# Side-chain chemistry at an antibody interface with a bacterial addiction module antitoxin

A surface rich in charged and polar side chains is well satisfied by water, so a binder must compensate for the hydration it displaces. The largely helical site on this bacterial addiction module antitoxin posed that problem, mixing acidic and basic residues with glutamines, threonines and a few leucines. The binder was an antibody Fv, and each step mutated the current lead. All structures and binding effects described here were computed, and none was measured.

Target sequence: MSYNIHLTQSFKQSVKRLGKRYRHVKDDVSKVIESLAHTPTAGALIPGSAGVRKLRVNNSDMAKGKSSGYRLLYLMSDSPDSKLYLLLLYAKSDQTDVTKRDLDELIEALKTETAVTDTQGDAPSEGSPTITKTPE

Starting Fv: VH: DVQLKQSGPGLVQPSQSLSITCTVSGFSLTDYSVHWVRQSPGKGLEWLGVIRMSGNTYYNAAFISRLTISKDNSKSQVFFKMNSLQANDTGIYYCGRSPLGIGMDYWGQGTSVTVSS VL: DIQMTQTTSSLSASLGDRVTISCRASQDISKALNWYQQKPDGTVKLLIYYTNKLHSGVPSRFSGSGSGTDYSLTISNLEQEDIATYFCQQENQSTDTFGGGTKLEIK

Here is the predicted structure of the unmutated complex.
């Protein structure tokens, strides 16, 4: 079974930022995405993350040796639509780990992004804030 | 070229409201959070709140009753409104963008606010 | 809320010195700690994020360390342009908190 890949805005922007330093990041990531669509559980589950997985990605722009490469964060859909949401790509040299706050923010952005797509498509921006209680 | 340009009045009467608009360029508000920070002589830097990529807002508990942050992604504008200003609200108010996991990497020029008695 | 304490509000040092500025959190912040530099003209710049990662364009004489509740910023070869106030900031929760700042002056 092949999963349908969804490139989130956070993921696209992270690849764009990395591309300023690593010329082959798109090629490196594309190889992994193709494999991941067929083996969606290849990445390790992040404990306490509500299903976010982390997968190592080779960085072909780095010299051999102690390269840490990239990390790809993604989420498998709970529903039968067989979707994989790519959330973020980061260089291990830039971030040692992903914080709980980082994961929460990525999930918030995904929910907003998919809710707009599901309900209105290209509807005009209303500027309407989501009514949320401010956490302490 | 990443920029955050701030507007708004510099002199405010007690009990009045402060409104600041942060107009951003070189990036999209759907890709970055925007934070608000102020600096006063008695308190140093003080975090006031954030509007995230999602549009969700989070506020410093001391300000939650009188502070509203909102945005218009299509106009690249973030809006800051604080009610019921008093003399101890005098200071410099900053907006700043935050990429995920990095902190505030670009700051606005600041808006000097004086609350006269 | 997590409180951030910089107990040293002002620090004097000589050019070329190695200077360490401390920051303590009221609870474990899991290395979600940034450092900012504010120049006398009011300009604020990010120096260090996630405890020890240098932001783009920051000189290598700046470094950060720490874990749990205790964090520090080190300048290994103090230069005239390093005259500034230094702030730590935590981002381990939905809300952020800054330390009170440490003003660095040249003797």

Residues are numbered sequentially along each chain.

## 1. Heavy-chain S54D

In the presence of heavy-chain S54D, predicted binding was diminished. The serine, in CDR-H2, had rested against target E108, and the variant could not be placed reliably. Repulsion between neighbouring carboxylates was a plausible cause, and the starting design remained the current lead.

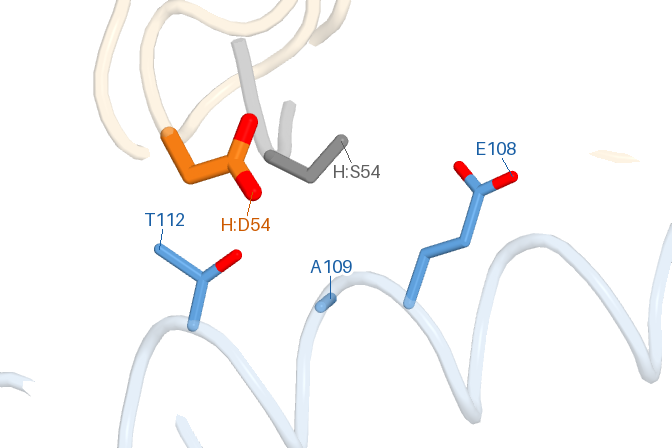
Heavy-chain S54D laid onto the earlier pose, with the old side chain in gray, the new one in orange and target E108, A109 and T112 in blue. These views use one predicted model apiece and draw its polar contacts as dashes; the text goes by what most predictions agree on, which may be fewer bonds.

## 2. Heavy-chain G101S

Modelled binding improved after heavy-chain G101S. The CDR-H3 glycine had hydrogen-bonded to target D102 through its backbone. Serine kept that bond and added others to target Q95 and D102, suggesting that a small hydroxyl suited this polar patch. Elsewhere, heavy-chain M53 gained contact with target L106, while light-chain K53 lost its packing against target Q95. The mutation was carried forward.

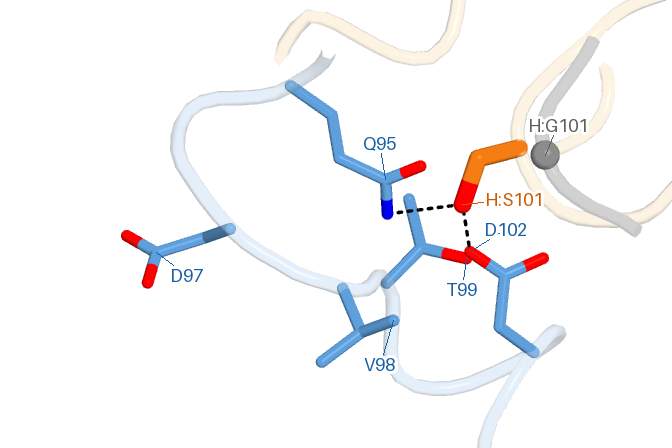
Heavy-chain G101S with target Q95, T99 and D102.

## 3. Heavy-chain G55A/Y59V

The heavy-chain G55A/Y59V variant was predicted to be an impaired binder. Neither CDR-H2 residue had touched the target consistently, and the variant's position was uncertain, so contacts did not explain the loss. Either mutation might have disturbed the loop's shape. Both were discarded.

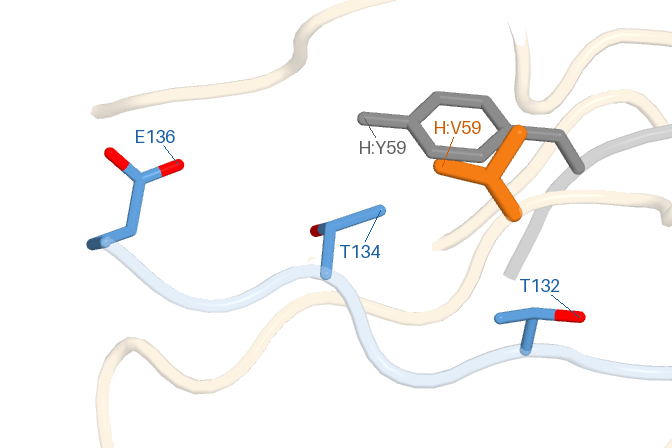
Heavy-chain Y59V with target T132, T134 and E136.

## 4. Light-chain D96T

Once the binder took on light-chain D96T, its expected engagement with the target was severely impaired. The CDR-L3 aspartate had formed a salt bridge with target R101, which neutral threonine could not reproduce. No dependable model of the complex emerged, but the missing charge was the likely explanation. Aspartate was retained.

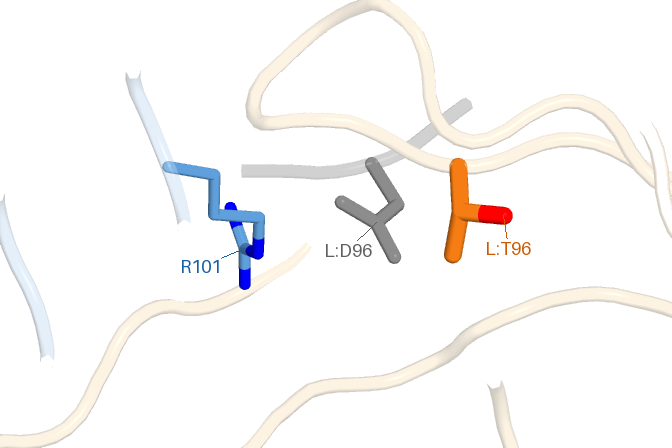
Light-chain D96T with target R101.

## 5. Heavy-chain S101F

When heavy-chain S101F was introduced, the complex was computed to be far weaker. Serine had hydrogen-bonded to target Q95 and D102, whereas the variant had no well-defined binding mode. The phenyl ring lacked a hydroxyl and probably crowded this polar patch. Serine stayed in the current lead.

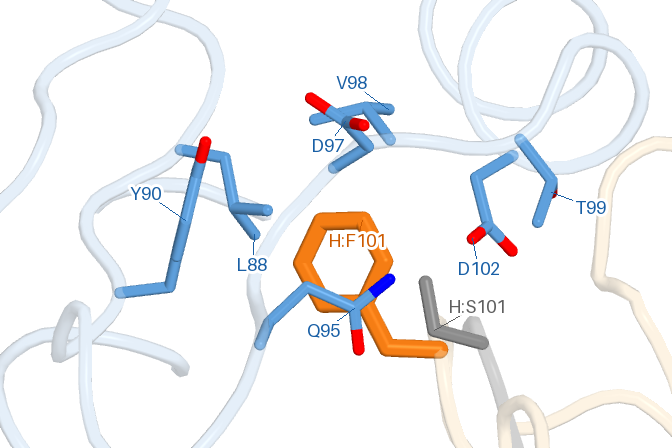
Heavy-chain S101F with target L88, Y90, Q95, T99 and D102.

## 6. Light-chain S94I

With light-chain S94I present, predicted binding declined. This CDR-L3 serine had only grazed target R101, and the variant could not be positioned with confidence. So marginal a contact offered little explanation, although a branched hydrophobe may have been unsuited to the charged surroundings. The mutation was dropped.

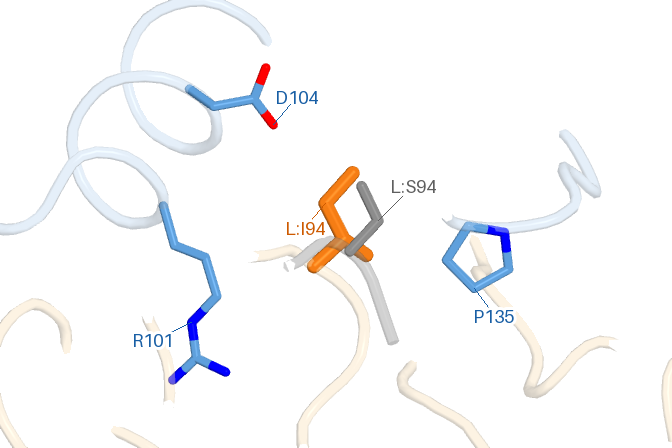
Light-chain S94I with target R101, D104 and P135.

## 7. Heavy-chain L100V

After heavy-chain L100V, modelled binding was greatly reduced. The CDR-H3 leucine had nestled among target L88, D102, E105 and L106, reaching a hydrophobic spot in the polar surface. The variant gave no trustworthy structure, but valine, shorter and branched nearer the backbone, presumably could not fill the same space. Leucine was kept.

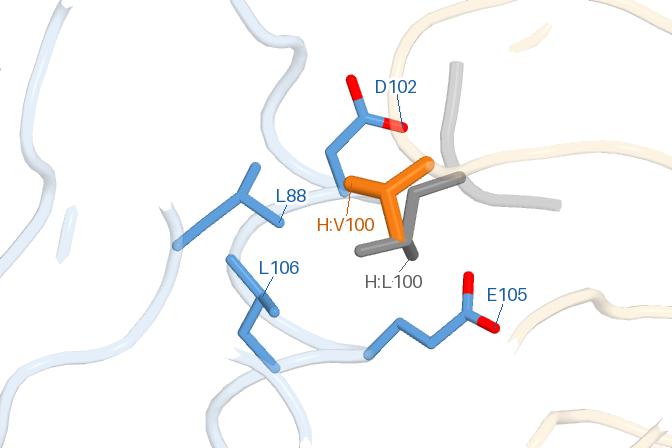
Heavy-chain L100V with target L88, D102, E105 and L106.

## 8. Heavy-chain M53Y

For heavy-chain M53Y, the computed verdict was a much poorer binder. The CDR-H2 methionine had lain along target E105, L106 and A109, and no convincing placement was found for the variant. A rigid aromatic ring may have been unable to follow the helix surface as the flexible chain had. The current lead was unchanged.

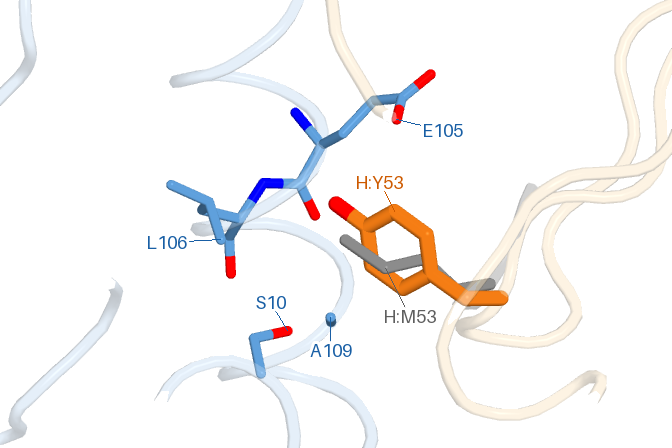
Heavy-chain M53Y laid onto the earlier pose, with target S10, E105, L106 and A109.

## 9. Heavy-chain I102R

When the binder acquired heavy-chain I102R, its predicted engagement was greatly enhanced. The CDR-H3 isoleucine had made no persistent contact, and arginine only brushed target D94. Hydrogen bonds appeared from heavy-chain N56 to target E108 and from heavy-chain S101 to target T99, the latter replacing a bond to target Q95. Packing was lost between heavy-chain M53 and target L106, and between light-chain E91 and target R101.

These exchanges did not clearly account for so large a gain, though attraction to nearby acidic residues may have contributed. The variant became the current lead.

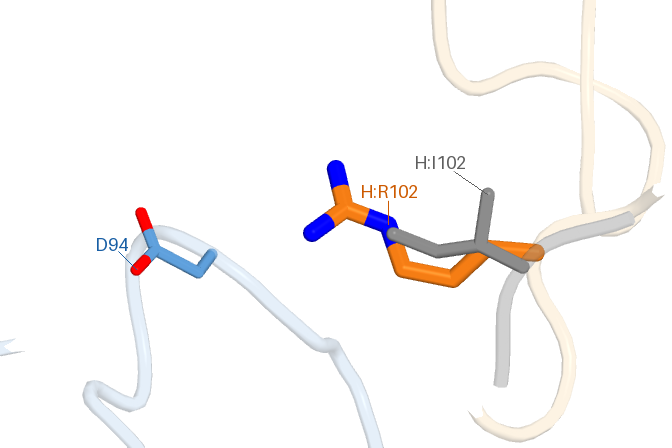
Heavy-chain I102R with target D94.

## 10. Heavy-chain P99L/light-chain E91V

Introducing heavy-chain P99L/light-chain E91V made the modelled complex much tighter. In CDR-H3, leucine packed against target R17, where proline had lacked a stable contact. In CDR-L3, valine preserved the backbone hydrogen bond to target R101, which required no carboxylate. Heavy-chain M53 regained target L106, and heavy-chain S101 lost its bond to target T99.

Added packing, altered loop geometry or removal of an acid from the interface could each have helped, and their effects were not separated. Both mutations were carried forward.

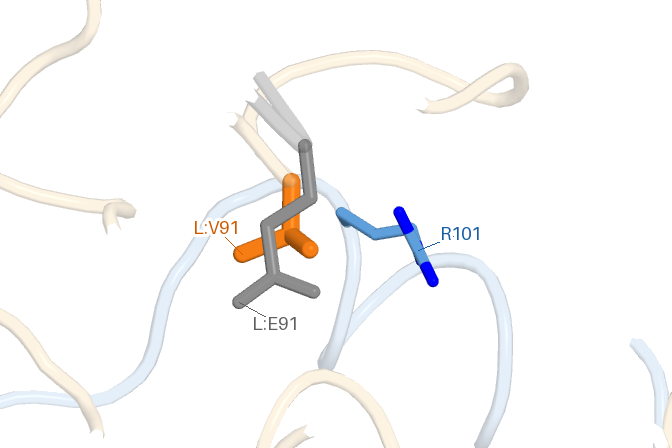
Light-chain E91V with target R101.

## 11. Heavy-chain L100E/light-chain Y50W

In the presence of heavy-chain L100E/light-chain Y50W, computed binding fell sharply. The leucine had contacted target L88, D102, E105 and L106, and the CDR-L2 tyrosine had leaned on target T99. The variant's geometry was unresolved. Glutamate seemed ill suited to a hydrophobic spot flanked by acids, but the larger tryptophan could also have interfered. Neither was kept.

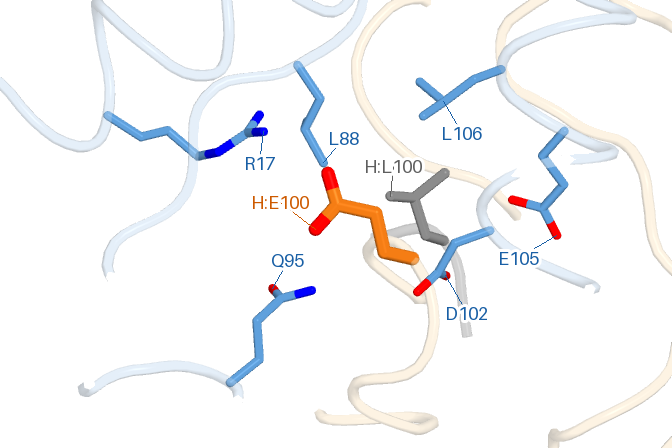
Heavy-chain L100E with target R17, L88, D102, E105 and L106.

## 12. Light-chain D96E

Predicted binding was essentially unchanged after light-chain D96E. Glutamate maintained the salt bridge to target R101, although heavy-chain L100 lost contact with target L88. Set beside the threonine result, this suggested that charge mattered more here than side-chain length. The current lead kept its aspartate.

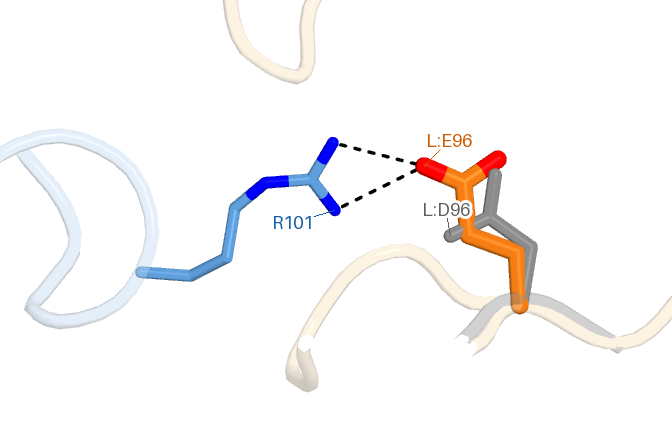
Light-chain D96E with target R101, the old binder laid onto the new pose.

## 13. Heavy-chain S101Y

The heavy-chain S101Y variant was predicted to be a severely impaired binder. Tyrosine kept the backbone bond to target D102 but lost serine's side-chain bond to it. It hydrogen-bonded to target Q95 and packed against target Q95, T99 and D102, while light-chain Y50 gained contact with target T96.

The added contacts did not explain the outcome. As with phenylalanine, accommodating a ring and giving up the small hydroxyl probably cost more than the packing returned. Serine was retained.

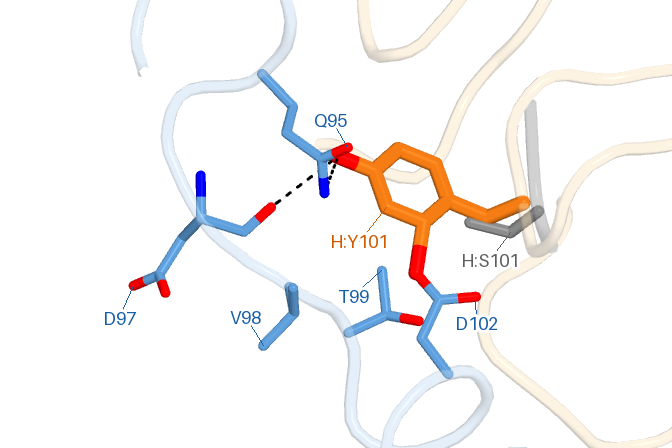
Heavy-chain S101Y with target Q95, T99 and D102, the old binder laid onto the new pose.

## 14. Heavy-chain D31N

When the binder took on heavy-chain D31N, its expected engagement was preserved. The CDR-H1 aspartate had hydrogen-bonded to target Q9 and rested against target Q13, and asparagine kept only the latter contact. Neither the charge nor that bond seemed to contribute much. The mutation was not adopted.

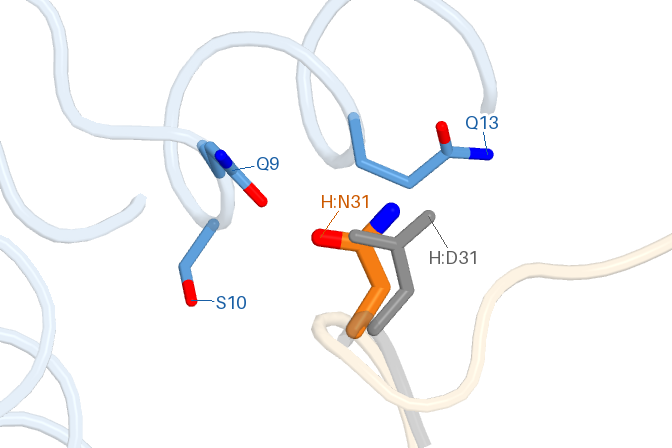
Heavy-chain D31N with target Q9, S10 and Q13.

## 15. Heavy-chain L100N

When heavy-chain L100N was introduced, the predicted complex was far weaker. Asparagine lost leucine's packing, including that on target L88 and L106, and merely skimmed target R101, D102 and E105. The binder shifted: heavy-chain M53 met target E105, heavy-chain S54 traded contact with target A109 for a hydrogen bond to target E108, and heavy-chain Y58 stopped packing against that glutamate.

Since asparagine roughly resembles leucine in shape, this step and the valine result implied a need for both hydrophobicity and reach. Leucine stayed.

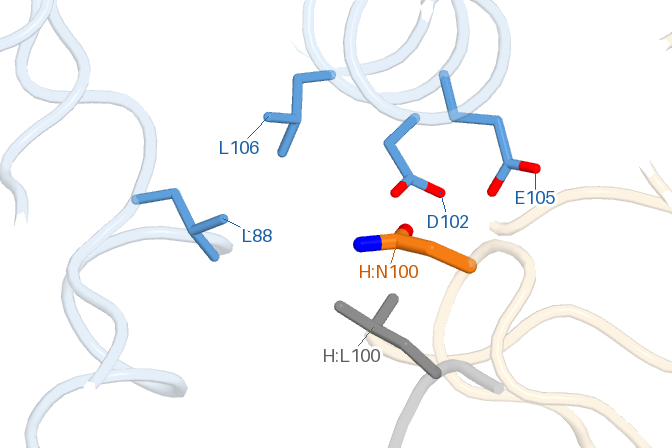
Heavy-chain L100N with target L88, D102, E105 and L106.

## 16. Heavy-chain D31M/L99T

With heavy-chain D31M/L99T present, modelled binding was diminished. Methionine lay against target Q9 and Q13 without aspartate's hydrogen bond, and threonine scarcely reached target R17, where leucine had packed. Heavy-chain Y32 gained a hydrogen bond to target R17, and light-chain Q93 contacted target E136. The earlier tolerance of D31N made L99T the likelier cause, but neither mutation was tested alone. Both were discarded.

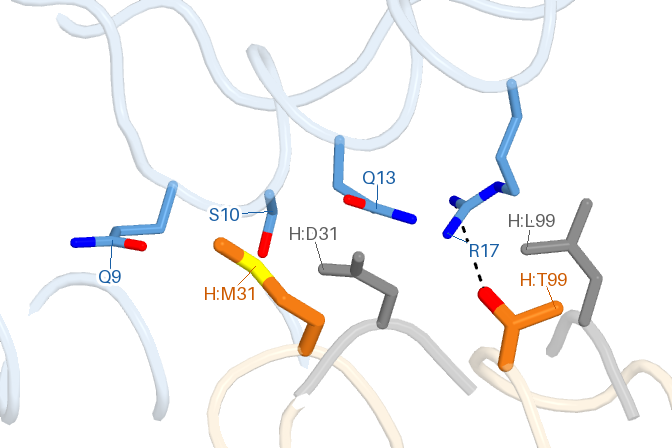
Heavy-chain D31M/L99T with target Q9, S10, Q13 and R17.

## 17. Heavy-chain D31Q

After heavy-chain D31Q, computed binding was about the same. Glutamine replaced the hydrogen bond to target Q9 with packing and maintained contact with target Q13, while heavy-chain S54 lost contact with target A109. The position again appeared tolerant of a neutral amide, and the current lead stood.

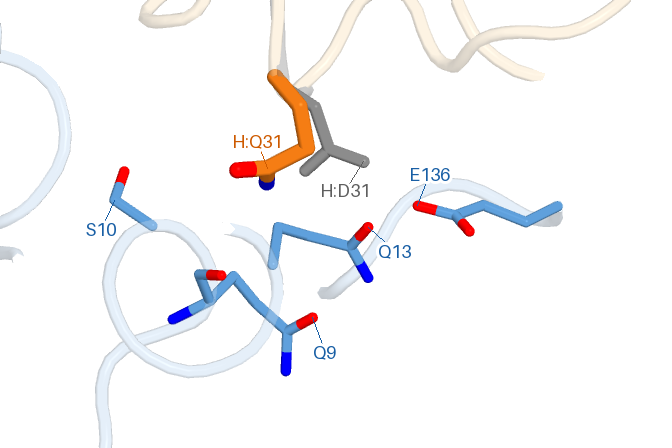
Heavy-chain D31Q with target Q9, S10, Q13 and E136.

## The resulting design and the target's preferences

The best design was that of step 10, which carried heavy-chain P99L/G101S/I102R and light-chain E91V. It was predicted to bind far better than the starting Fv, and its interface was modelled with confidence.

Final Fv: VH: DVQLKQSGPGLVQPSQSLSITCTVSGFSLTDYSVHWVRQSPGKGLEWLGVIRMSGNTYYNAAFISRLTISKDNSKSQVFFKMNSLQANDTGIYYCGRSLLSRGMDYWGQGTSVTVSS VL: DIQMTQTTSSLSASLGDRVTISCRASQDISKALNWYQQKPDGTVKLLIYYTNKLHSGVPSRFSGSGSGTDYSLTISNLEQEDIATYFCQQVNQSTDTFGGGTKLEIK

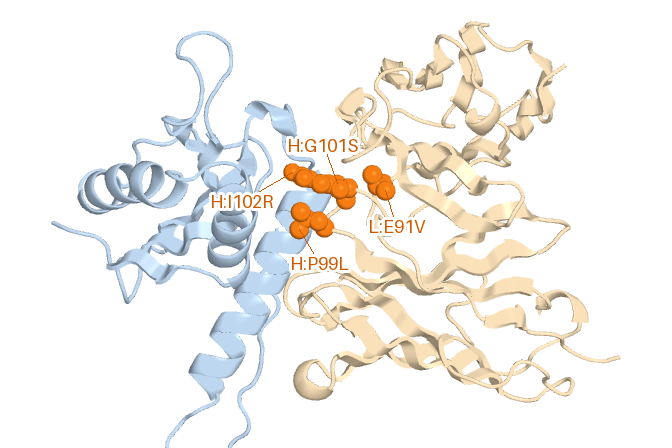
The whole final complex, with the target in pale blue, the binder in pale orange and the side chains that differ from the start as orange spheres.

The predictions favored a hydrophobic anchor surrounded by matched polar partners. In the heavy chain, this meant leucine at 100 against target L88 and L106, a small hydroxyl at 101 for target D102, and flexible methionine at 53 along target L106 and A109. Arginine was preferred to isoleucine at heavy-chain 102, and it hydrogen-bonded to target Q95 in the final model. Light-chain 96 called for an acid of either length opposite target R101. Heavy-chain L99, against target R17, and light-chain V91 were favored as a pair, while heavy-chain 31 accepted aspartate or either amide. Heavy-chain R52, N56 and Y58 engaged target E108, and light-chain Y49 and K53 met target D94, though none of these was varied.

The predictions argued against aromatic rings at heavy-chain 53 and 101, shorter or polar residues at heavy-chain 100, an acid at heavy-chain 54 beside target E108, isoleucine at light-chain 94, and loss of the negative charge at light-chain 96.